The chemical problem at this site is to satisfy polar backbone and greasy side chains at the same time. The target, a plant E2 ubiquitin-conjugating enzyme, presents strands whose amides and carbonyls need hydrogen-bond partners, with hydrophobic patches and scattered charges alongside. A 91-residue minibinder meets this surface with two strands and two helices. All structures and outcomes here are computed, and no experiment backs any judgment of binding.

Target sequence: MLLTRVIRNFSIIDLCKHPVDGFSAGLVDEKNIFEWNVTIIGPPDTLYEGGFFNAIMSFPQNYPNSPPTVRFTSDMWHPNVYSDGRVCISILHPPGDDPSGYELASERWTPVHTVESIMLSIISMLSGPNDESPANVEAAKEWREKRDEFKKKVSRCVRKSQEML

Starting binder sequence: SRARRRRTFRLLRRLLRRLRREIVRRVRRRFPGIDEEELAAELEEFFDEIFDALRARSGLQLVRFEVTVEDDDGDVAVYPGIILVYIDSED

Predicted structure:
Amino acid sequence: MLLTRVIRNFSIIDLCKHPVDGFSAGLVDEKNIFEWNVTIIGPPDTLYEGGFFNAIMSFPQNYPNSPPTVRFTSDMWHPNVYSDGRVCISILHPPGDDPSGYELASERWTPVHTVESIMLSIISMLSGPNDESPANVEAAKEWREKRDEFKKKVSRCVRKSQEML
Amino acid sequence: SRARRRRTFRLLRRLLRRLRREIVRRVRRRFPGIDEEELAAELEEFFDEIFDALRARSGLQLVRFEVTVEDDDGDVAVYPGIILVYIDSED
């Protein structure tokens, strides 16, 4: 037996009752970028209902000055998710000038954001895609013009995620 | 709805079992020769606590958890995770 100690803890936050304000603490790993396994169970009344969507949240060394990245490792079909799984929403964009002008500076990352506020933004993304500045142009077109085809692809993603359990 | 709530908890139980298996696998690879049965029992109790805590809740819930393992040589590994789930009310 090689293990001398197993320490385990958890916390649960009701995101509907407690608006997220403040910083997440507890990131430890000074040697490497901190990576968290994330599982999002697709919320009811969305096309993603019942899916088990796995993602990796990766924290840069200068966090919280720069945002983490979130990348789905499960198959995902969504206008705001790149084909490689990276989530593309304003809250996760680094601060700085936006010469294109399609994002307000107030919508981009600031150090006051927390893991909780990021997760709320991802849930909002799943409930209401932003098809005006898509990361996945094909998915955005289907969302606008071929909703039935979009639904079929999302349904396939949901089913695959459940088969991986 | 009650039916959606029941389905969500069935899914959560399956997810928590998978997360336990995955952590045991990762610990075994990092720390060869561990007592896997003892670790699995510890994690089963841990995830049962999470499951039970969620049964009293409804709405959008974020679970943050962390498992820290230390061996005889003082080597430490941390296995953090997040579960985001919407739980229907029973009404």

Each candidate mutates the working design, meaning the best binder so far, and is compared with it.

Do R4K and D71Q give the target a stronger partner? No, a weaker one is predicted, so the starting design stays. In the binder's first helix, Lys4 keeps the salt bridge to target Asp45 but loses the contact arginine made with Pro44. On the first strand, Gln71 still touches target Leu2 and hydrogen-bonds to Thr4, while binder Asp72 loses Leu2. Reduced packing may explain the decline, but either mutation could be responsible.

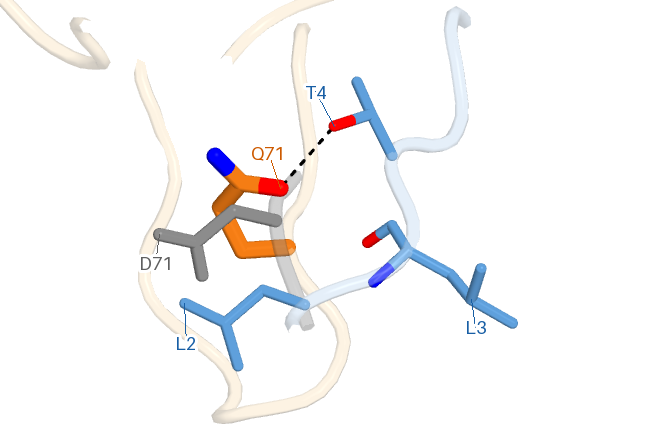
D71Q is shown with the old side chain in gray, the new one in orange, and target Leu2, Leu3 and Thr4 in blue. Throughout, dashed lines are the polar contacts of just the one model drawn; the description keeps to bonds found in a majority of the models.

Would dropping L84V from the panel mean missing a better binder? Yes, it is predicted to bind better, and it joins the working design. On the binder's second strand, Val84 keeps leucine's backbone hydrogen bonds to target Thr39 and Ile41 and its hydrophobic contacts with Ile40, Met119 and Ile123. The partners are unchanged and a few contacts disappear elsewhere, so contacts do not explain the gain. The smaller side chain may simply fit more comfortably.

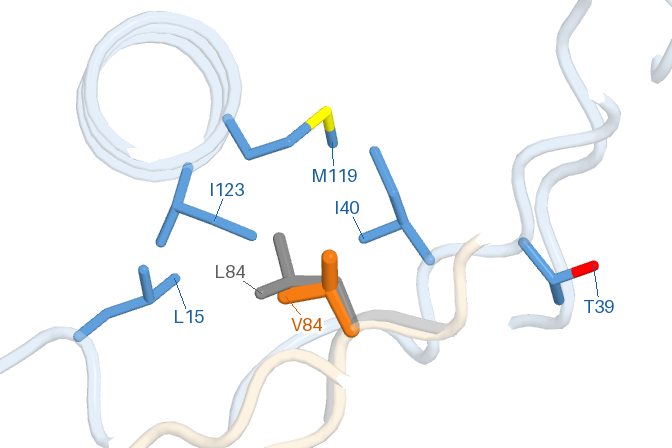
L84V is shown with target Leu15, Thr39, Ile40, Met119 and Ile123.

Is there any binding benefit from L15F with V84P? None: the pair is a large predicted liability, and no reliable bound arrangement emerges. Binder Leu15, in the first helix, normally rests against target Thr39, Ile41 and Phe52, where a rigid ring might crowd it. Proline at 84 has no amide hydrogen to donate for strand pairing. Either could be disruptive.

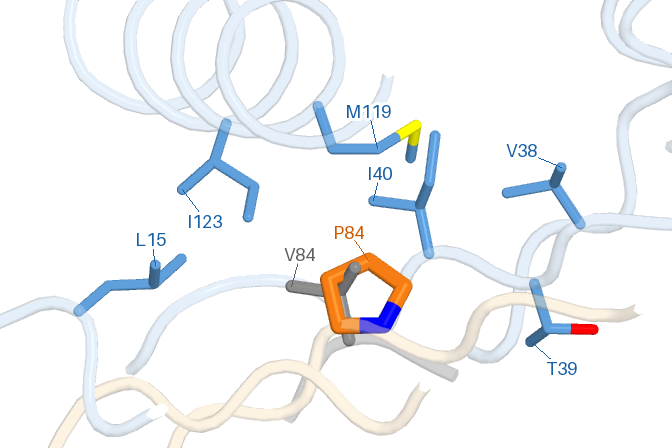
V84P is shown with target Leu15, Val38, Thr39, Ile40, Met119 and Ile123.

Does the target gain a stronger partner from E42L and V63R? No, the prediction is a far weaker one, with no trustworthy placement of the binder. Leucine cannot replace the salt bridge from Glu42, in the binder's second helix, to target Arg8. On the first strand, a long, charged arginine replaces the valine touching target Ile12. Both are plausible chemical mismatches, but their effects cannot be separated.

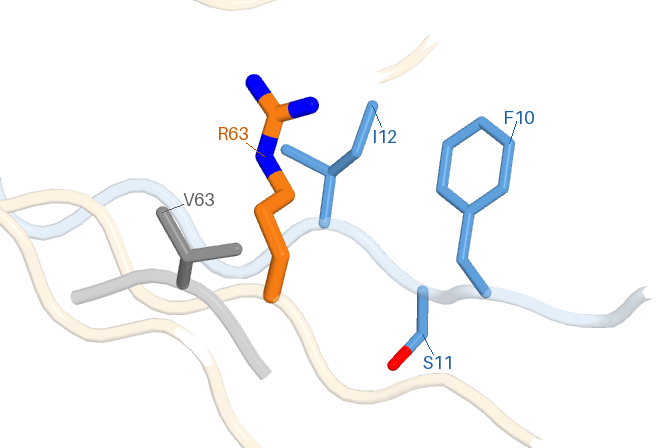
V63R is shown with target Phe10, Ser11 and Ile12.

Would leaving out F46Y sacrifice a better binder? No, predicted binding declines. In the binder's second helix, tyrosine keeps phenylalanine's contacts with target Arg8, Asn9 and Phe10 and adds a hydrogen bond to the Asn9 backbone. Meanwhile target Phe10 loses binder Phe65 and gains Glu49. The new bond may not repay the cost of taking a hydroxyl out of water and disturbing the aromatic packing.

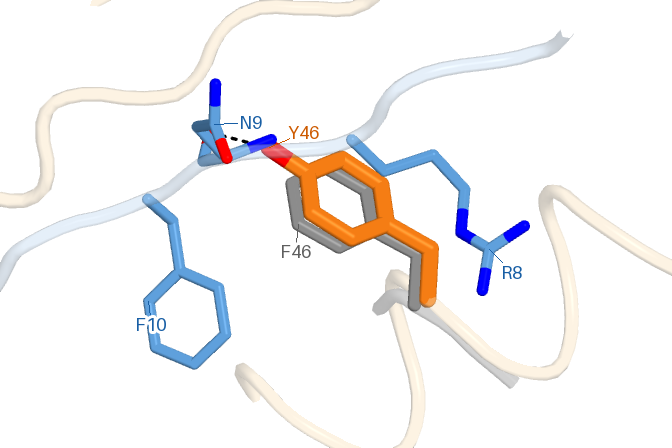
F46Y is shown with target Arg8, Asn9 and Phe10.

Do L11V and V84I bring any benefit? No, they are predicted to do substantial harm. In the binder's first helix, Val11 keeps target Phe52 and adds Ile41, while neighboring Leu12 loses Ile41. Ile84 retains all of valine's backbone bonds and hydrophobic partners. Such modest contact changes do not account for so large a drop, and neither mutation can be singled out.

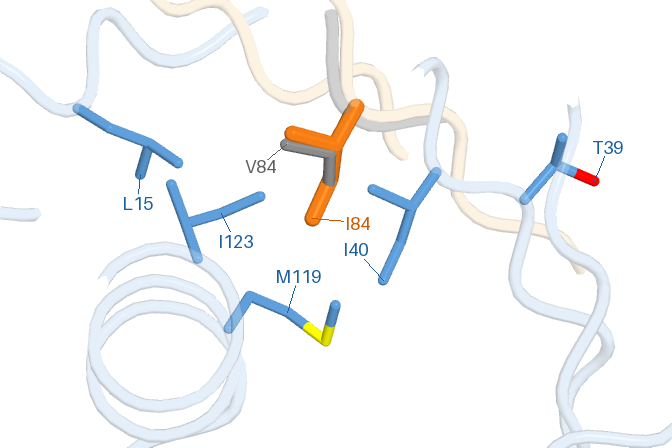
V84I is shown with target Leu15, Thr39, Ile40, Met119 and Ile123.

Do L62F and E70T, both on the binder's first strand, make a stronger partner? No, a much weaker one is expected. Phe62 keeps the backbone bond to target Ile13 and the contacts with Leu15, Glu116 and Met119, and also reaches Val115. Thr70 preserves the backbone bond to target Arg5. No contact is lost; the ring might be too bulky against the target's helix, though this pair cannot establish that.

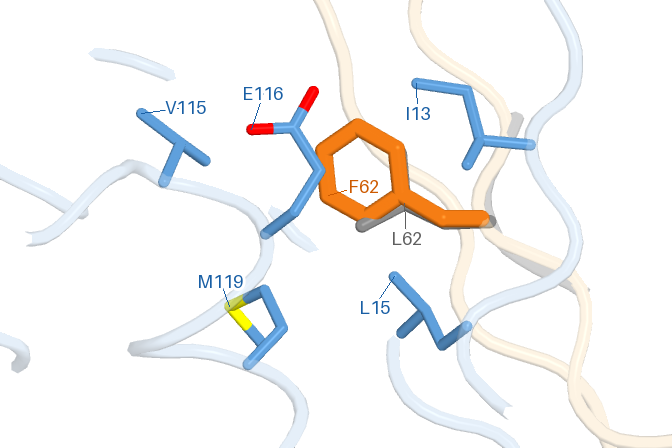
L62F is shown with target Ile13, Leu15, Val115, Glu116 and Met119.

Would skipping E70R mean overlooking an improvement? No, predicted binding is about the same, and the working design stands. Binder residue 70 pairs with target Arg5 through the backbone, which arginine does as well as glutamate. That probably explains why even a charge reversal makes little difference.

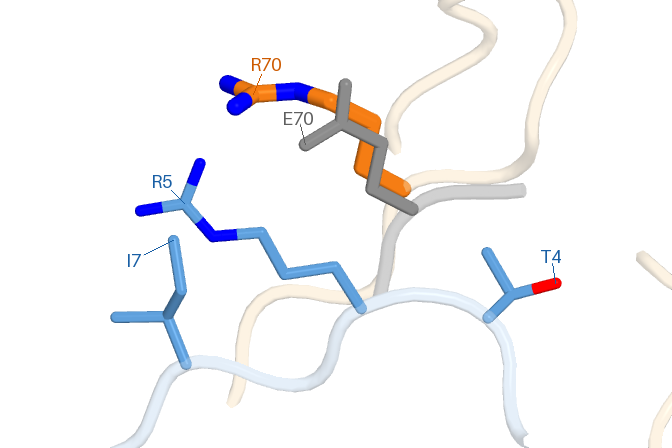
E70R is shown with target Thr4, Arg5 and Ile7.

Is anything gained from D72E? Neither benefit nor harm is predicted. In a binder loop, Asp72 only grazes target Met1 and Leu2, whereas the longer glutamate rests against Leu3. The charge is conserved, and a contact near the tip of the target's chain may be too flexible to add much.

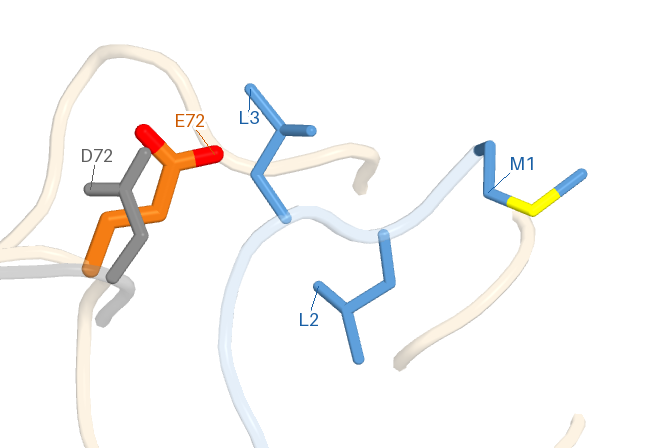
D72E is shown with target Met1, Leu2 and Leu3.

Does V63W offer the target a stronger partner? No, it is predicted to be far weaker. Tryptophan still touches target Ile12, but binder Leu60 loses its backbone bond to target Leu15, Glu49 loses its salt bridge to Arg8, and Leu12 loses Ile41. Binder Leu11 picks up target Gly50. The bulky ring may shift the strand and its neighbors, a size problem that the earlier arginine here could share.

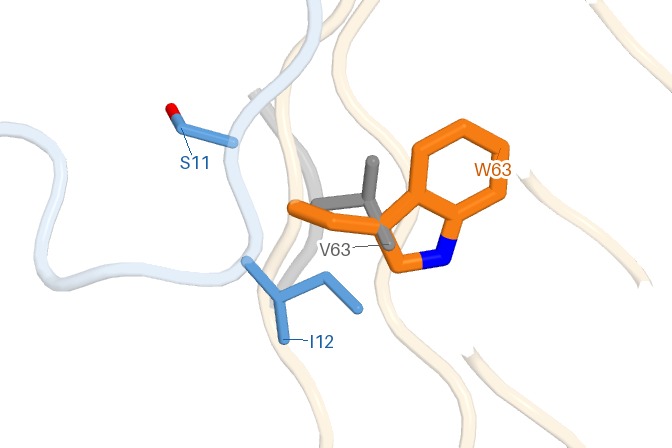
V63W is shown with target Ser11 and Ile12.

Would setting aside R57Y and D71N cost a better binder? No, the modelled binding is about equal. In a binder loop, Tyr57 takes over arginine's contact with target Ile12. Asn71 touches target Met1 and makes a backbone hydrogen bond to Thr4, where aspartate had only glancing contacts. Elsewhere, gains such as binder Arg26 bonding to target Asn37 may be offset by binder Arg4 losing Pro44 and Val63 losing Ile12.

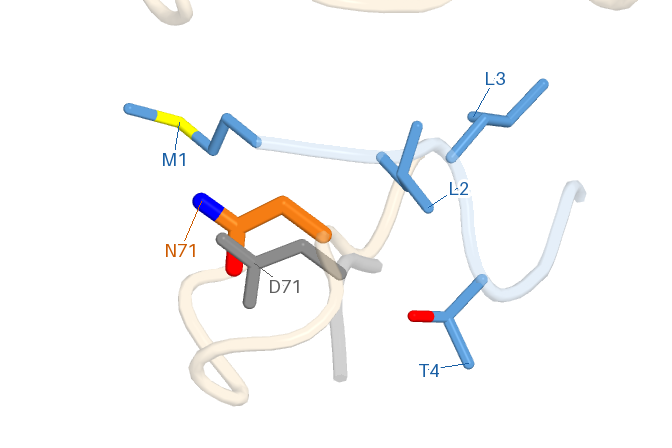
D71N is shown with target Met1, Leu2, Leu3 and Thr4.

Does binding benefit from L11R with P80N? Yes, a benefit is predicted, and both enter the working design. Binder Arg11 keeps target Phe52, presumably using its long hydrocarbon stem, and adds Gly50. On the second strand, Asn80 keeps proline's contact with target Trp36 while hydrogen-bonding to Asn32 and pairing with the Asn37 backbone. Binder Arg26 and Tyr79 also engage Asn37, although Leu12 loses target Ile41 and Arg64 loses its salt bridge to Glu116. Replacing proline supplies an amide hydrogen that may extend the strand pairing, but the credit belongs to the two mutations together.

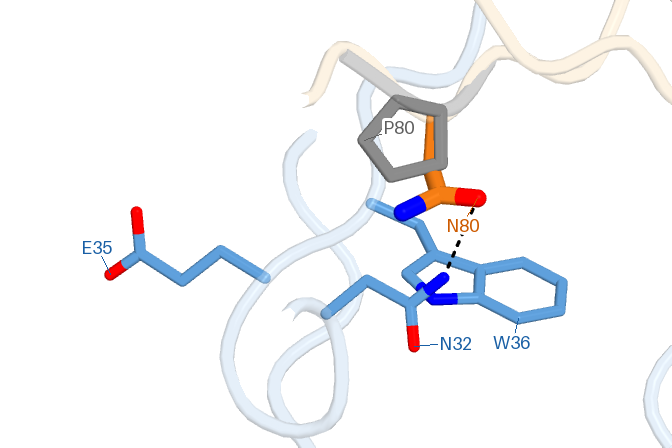
P80N is shown with target Asn32, Glu35 and Trp36.

Is the binder a stronger partner with Y79M? No, it is computed to be much weaker. Tyr79, on the second strand, lies against target Asn37, while methionine finds no lasting contact. Binder Asn80 also loses a backbone hydrogen bond to Asn37, Arg11 loses Gly50, and Leu15 loses Ile41. The flat ring may steady this stretch of the interface in a way a flexible chain cannot.

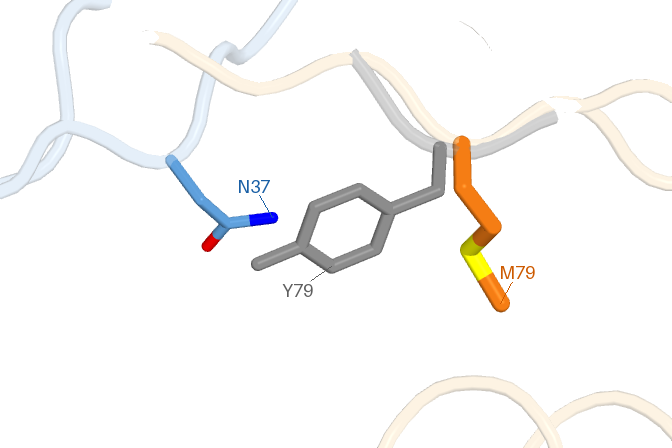
Y79M is shown with target Asn37.

Would omitting L12R mean passing over a better binder? No, predicted binding falls sharply. Binder residue 12 only brushes target Ile41 either way, but its helix neighbors suffer: Arg4 loses target Pro44, Arg11 loses Gly50, and Leu15 loses Thr39. New contacts with target Met164, Leu120 and Phe10 do not compensate. Leucine may help seat the first helix, a role poorly suited to another charge in this arginine-rich segment.

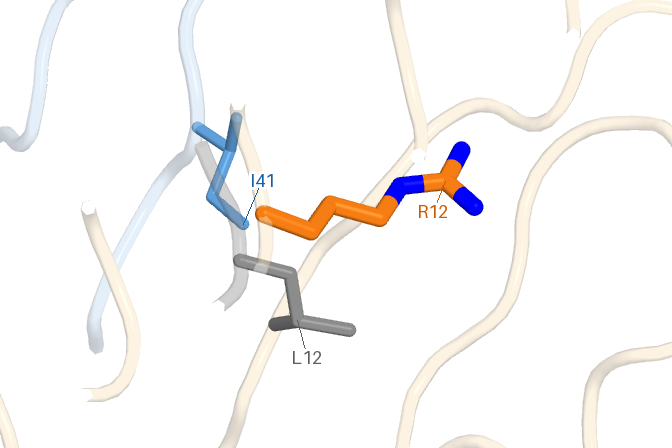
L12R is shown with target Ile41.

Is there any advantage in R7K? The prediction shows no benefit and no harm. Arg7, in the binder's first helix, has only marginal contact with target Glu49 in the working design, and lysine has no persistent partner. With the positive charge retained, there appears to be little to lose.

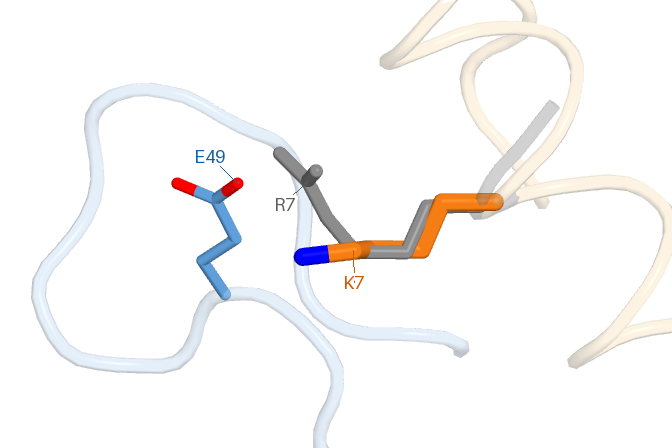
R7K is shown with target Glu49.

Do V76F and N80P strengthen the partnership? No, they are predicted to weaken it. On the binder's second strand, Phe76 gives up valine's contact with target Lys31 and just skims Glu30. Pro80 keeps target Trp36 but loses the hydrogen bonds to Asn32 and Asn37, and binder Arg26 and Tyr79 also let go of Asn37. This fits a useful role for Asn80, although the phenylalanine may share the blame.

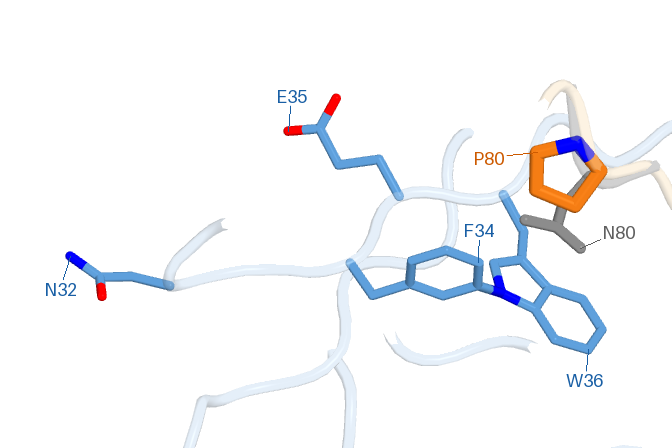
N80P is shown with target Asn32, Phe34, Glu35 and Trp36.

Would removing E45D from the panel forfeit an improvement? No, it is expected to bind about the same. In the binder's second helix, the shorter aspartate hardly reaches target Arg8, so glutamate's salt bridge is lost. Binder Glu42 and Glu49 may serve that arginine well enough, and new contacts from binder Leu39 to target Val6 and from Arg64 to Phe23 may also compensate.

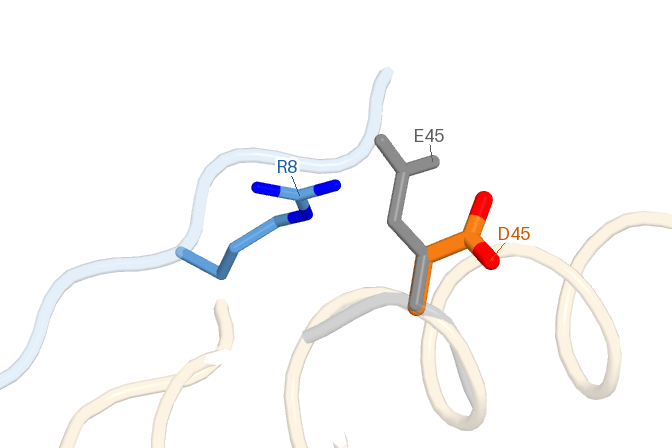
E45D is shown with target Arg8.

Does E70S help binding? It is predicted neither to help nor to hurt. Binder Ser70 keeps the backbone bond to target Arg5, as glutamate, threonine and arginine all do. This position seems to contribute mainly through its backbone.

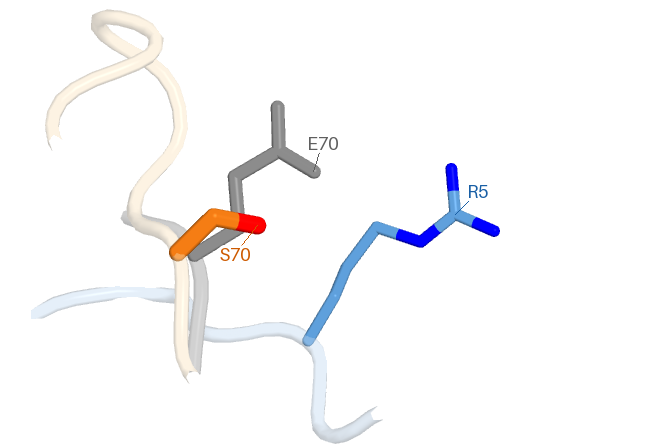
E70S is shown with target Arg5.

The best design overall carries L84V, L11R and P80N. Its predicted binding is far better than that of the starting design, and its interface is modelled with confidence.

Final binder sequence: SRARRRRTFRRLRRLLRRLRREIVRRVRRRFPGIDEEELAAELEEFFDEIFDALRARSGLQLVRFEVTVEDDDGDVAVYNGIIVVYIDSED

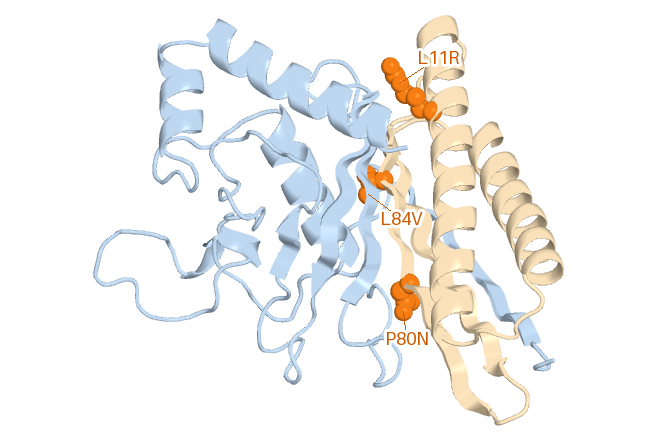
The final complex shows the target in pale blue and the binder in pale orange, with side chains that differ from the start as orange spheres.

What does this target want from a binder? The predictions favor two well-paired strands. Binder residues 60 to 72 run along the target backbone from Leu15 to Leu3, while Asn80, Ile82 and Val84 pair with target Asn37, Thr39 and Ile41. They favor a compact valine at 84 against target Ile40, Met119 and Ile123, valine at 63 beside Ile12, and tyrosine at 79 against Asn37. Asparagine at 80, able to donate hydrogen bonds, is favored in combination with arginine at 11.

In the helices, the predictions favor an unadorned phenylalanine at 46 against target Arg8 to Phe10, and leucine at 12. The best design also keeps Leu15 and Leu62 on hydrophobic patches, Arg4 by target Asp45, and acidic side chains around target Arg8, though these are not shown to be individually essential. Binder positions 7, 45, 70 and 72 tolerate the polar replacements tried.

The predictions argue against bulk at 63, a hydroxyl on the ring at 46, arginine at 12 and methionine at 79. Proline in the paired part of the second strand and larger rings at 15 or 62 are suspect too, on the weaker evidence of double mutations.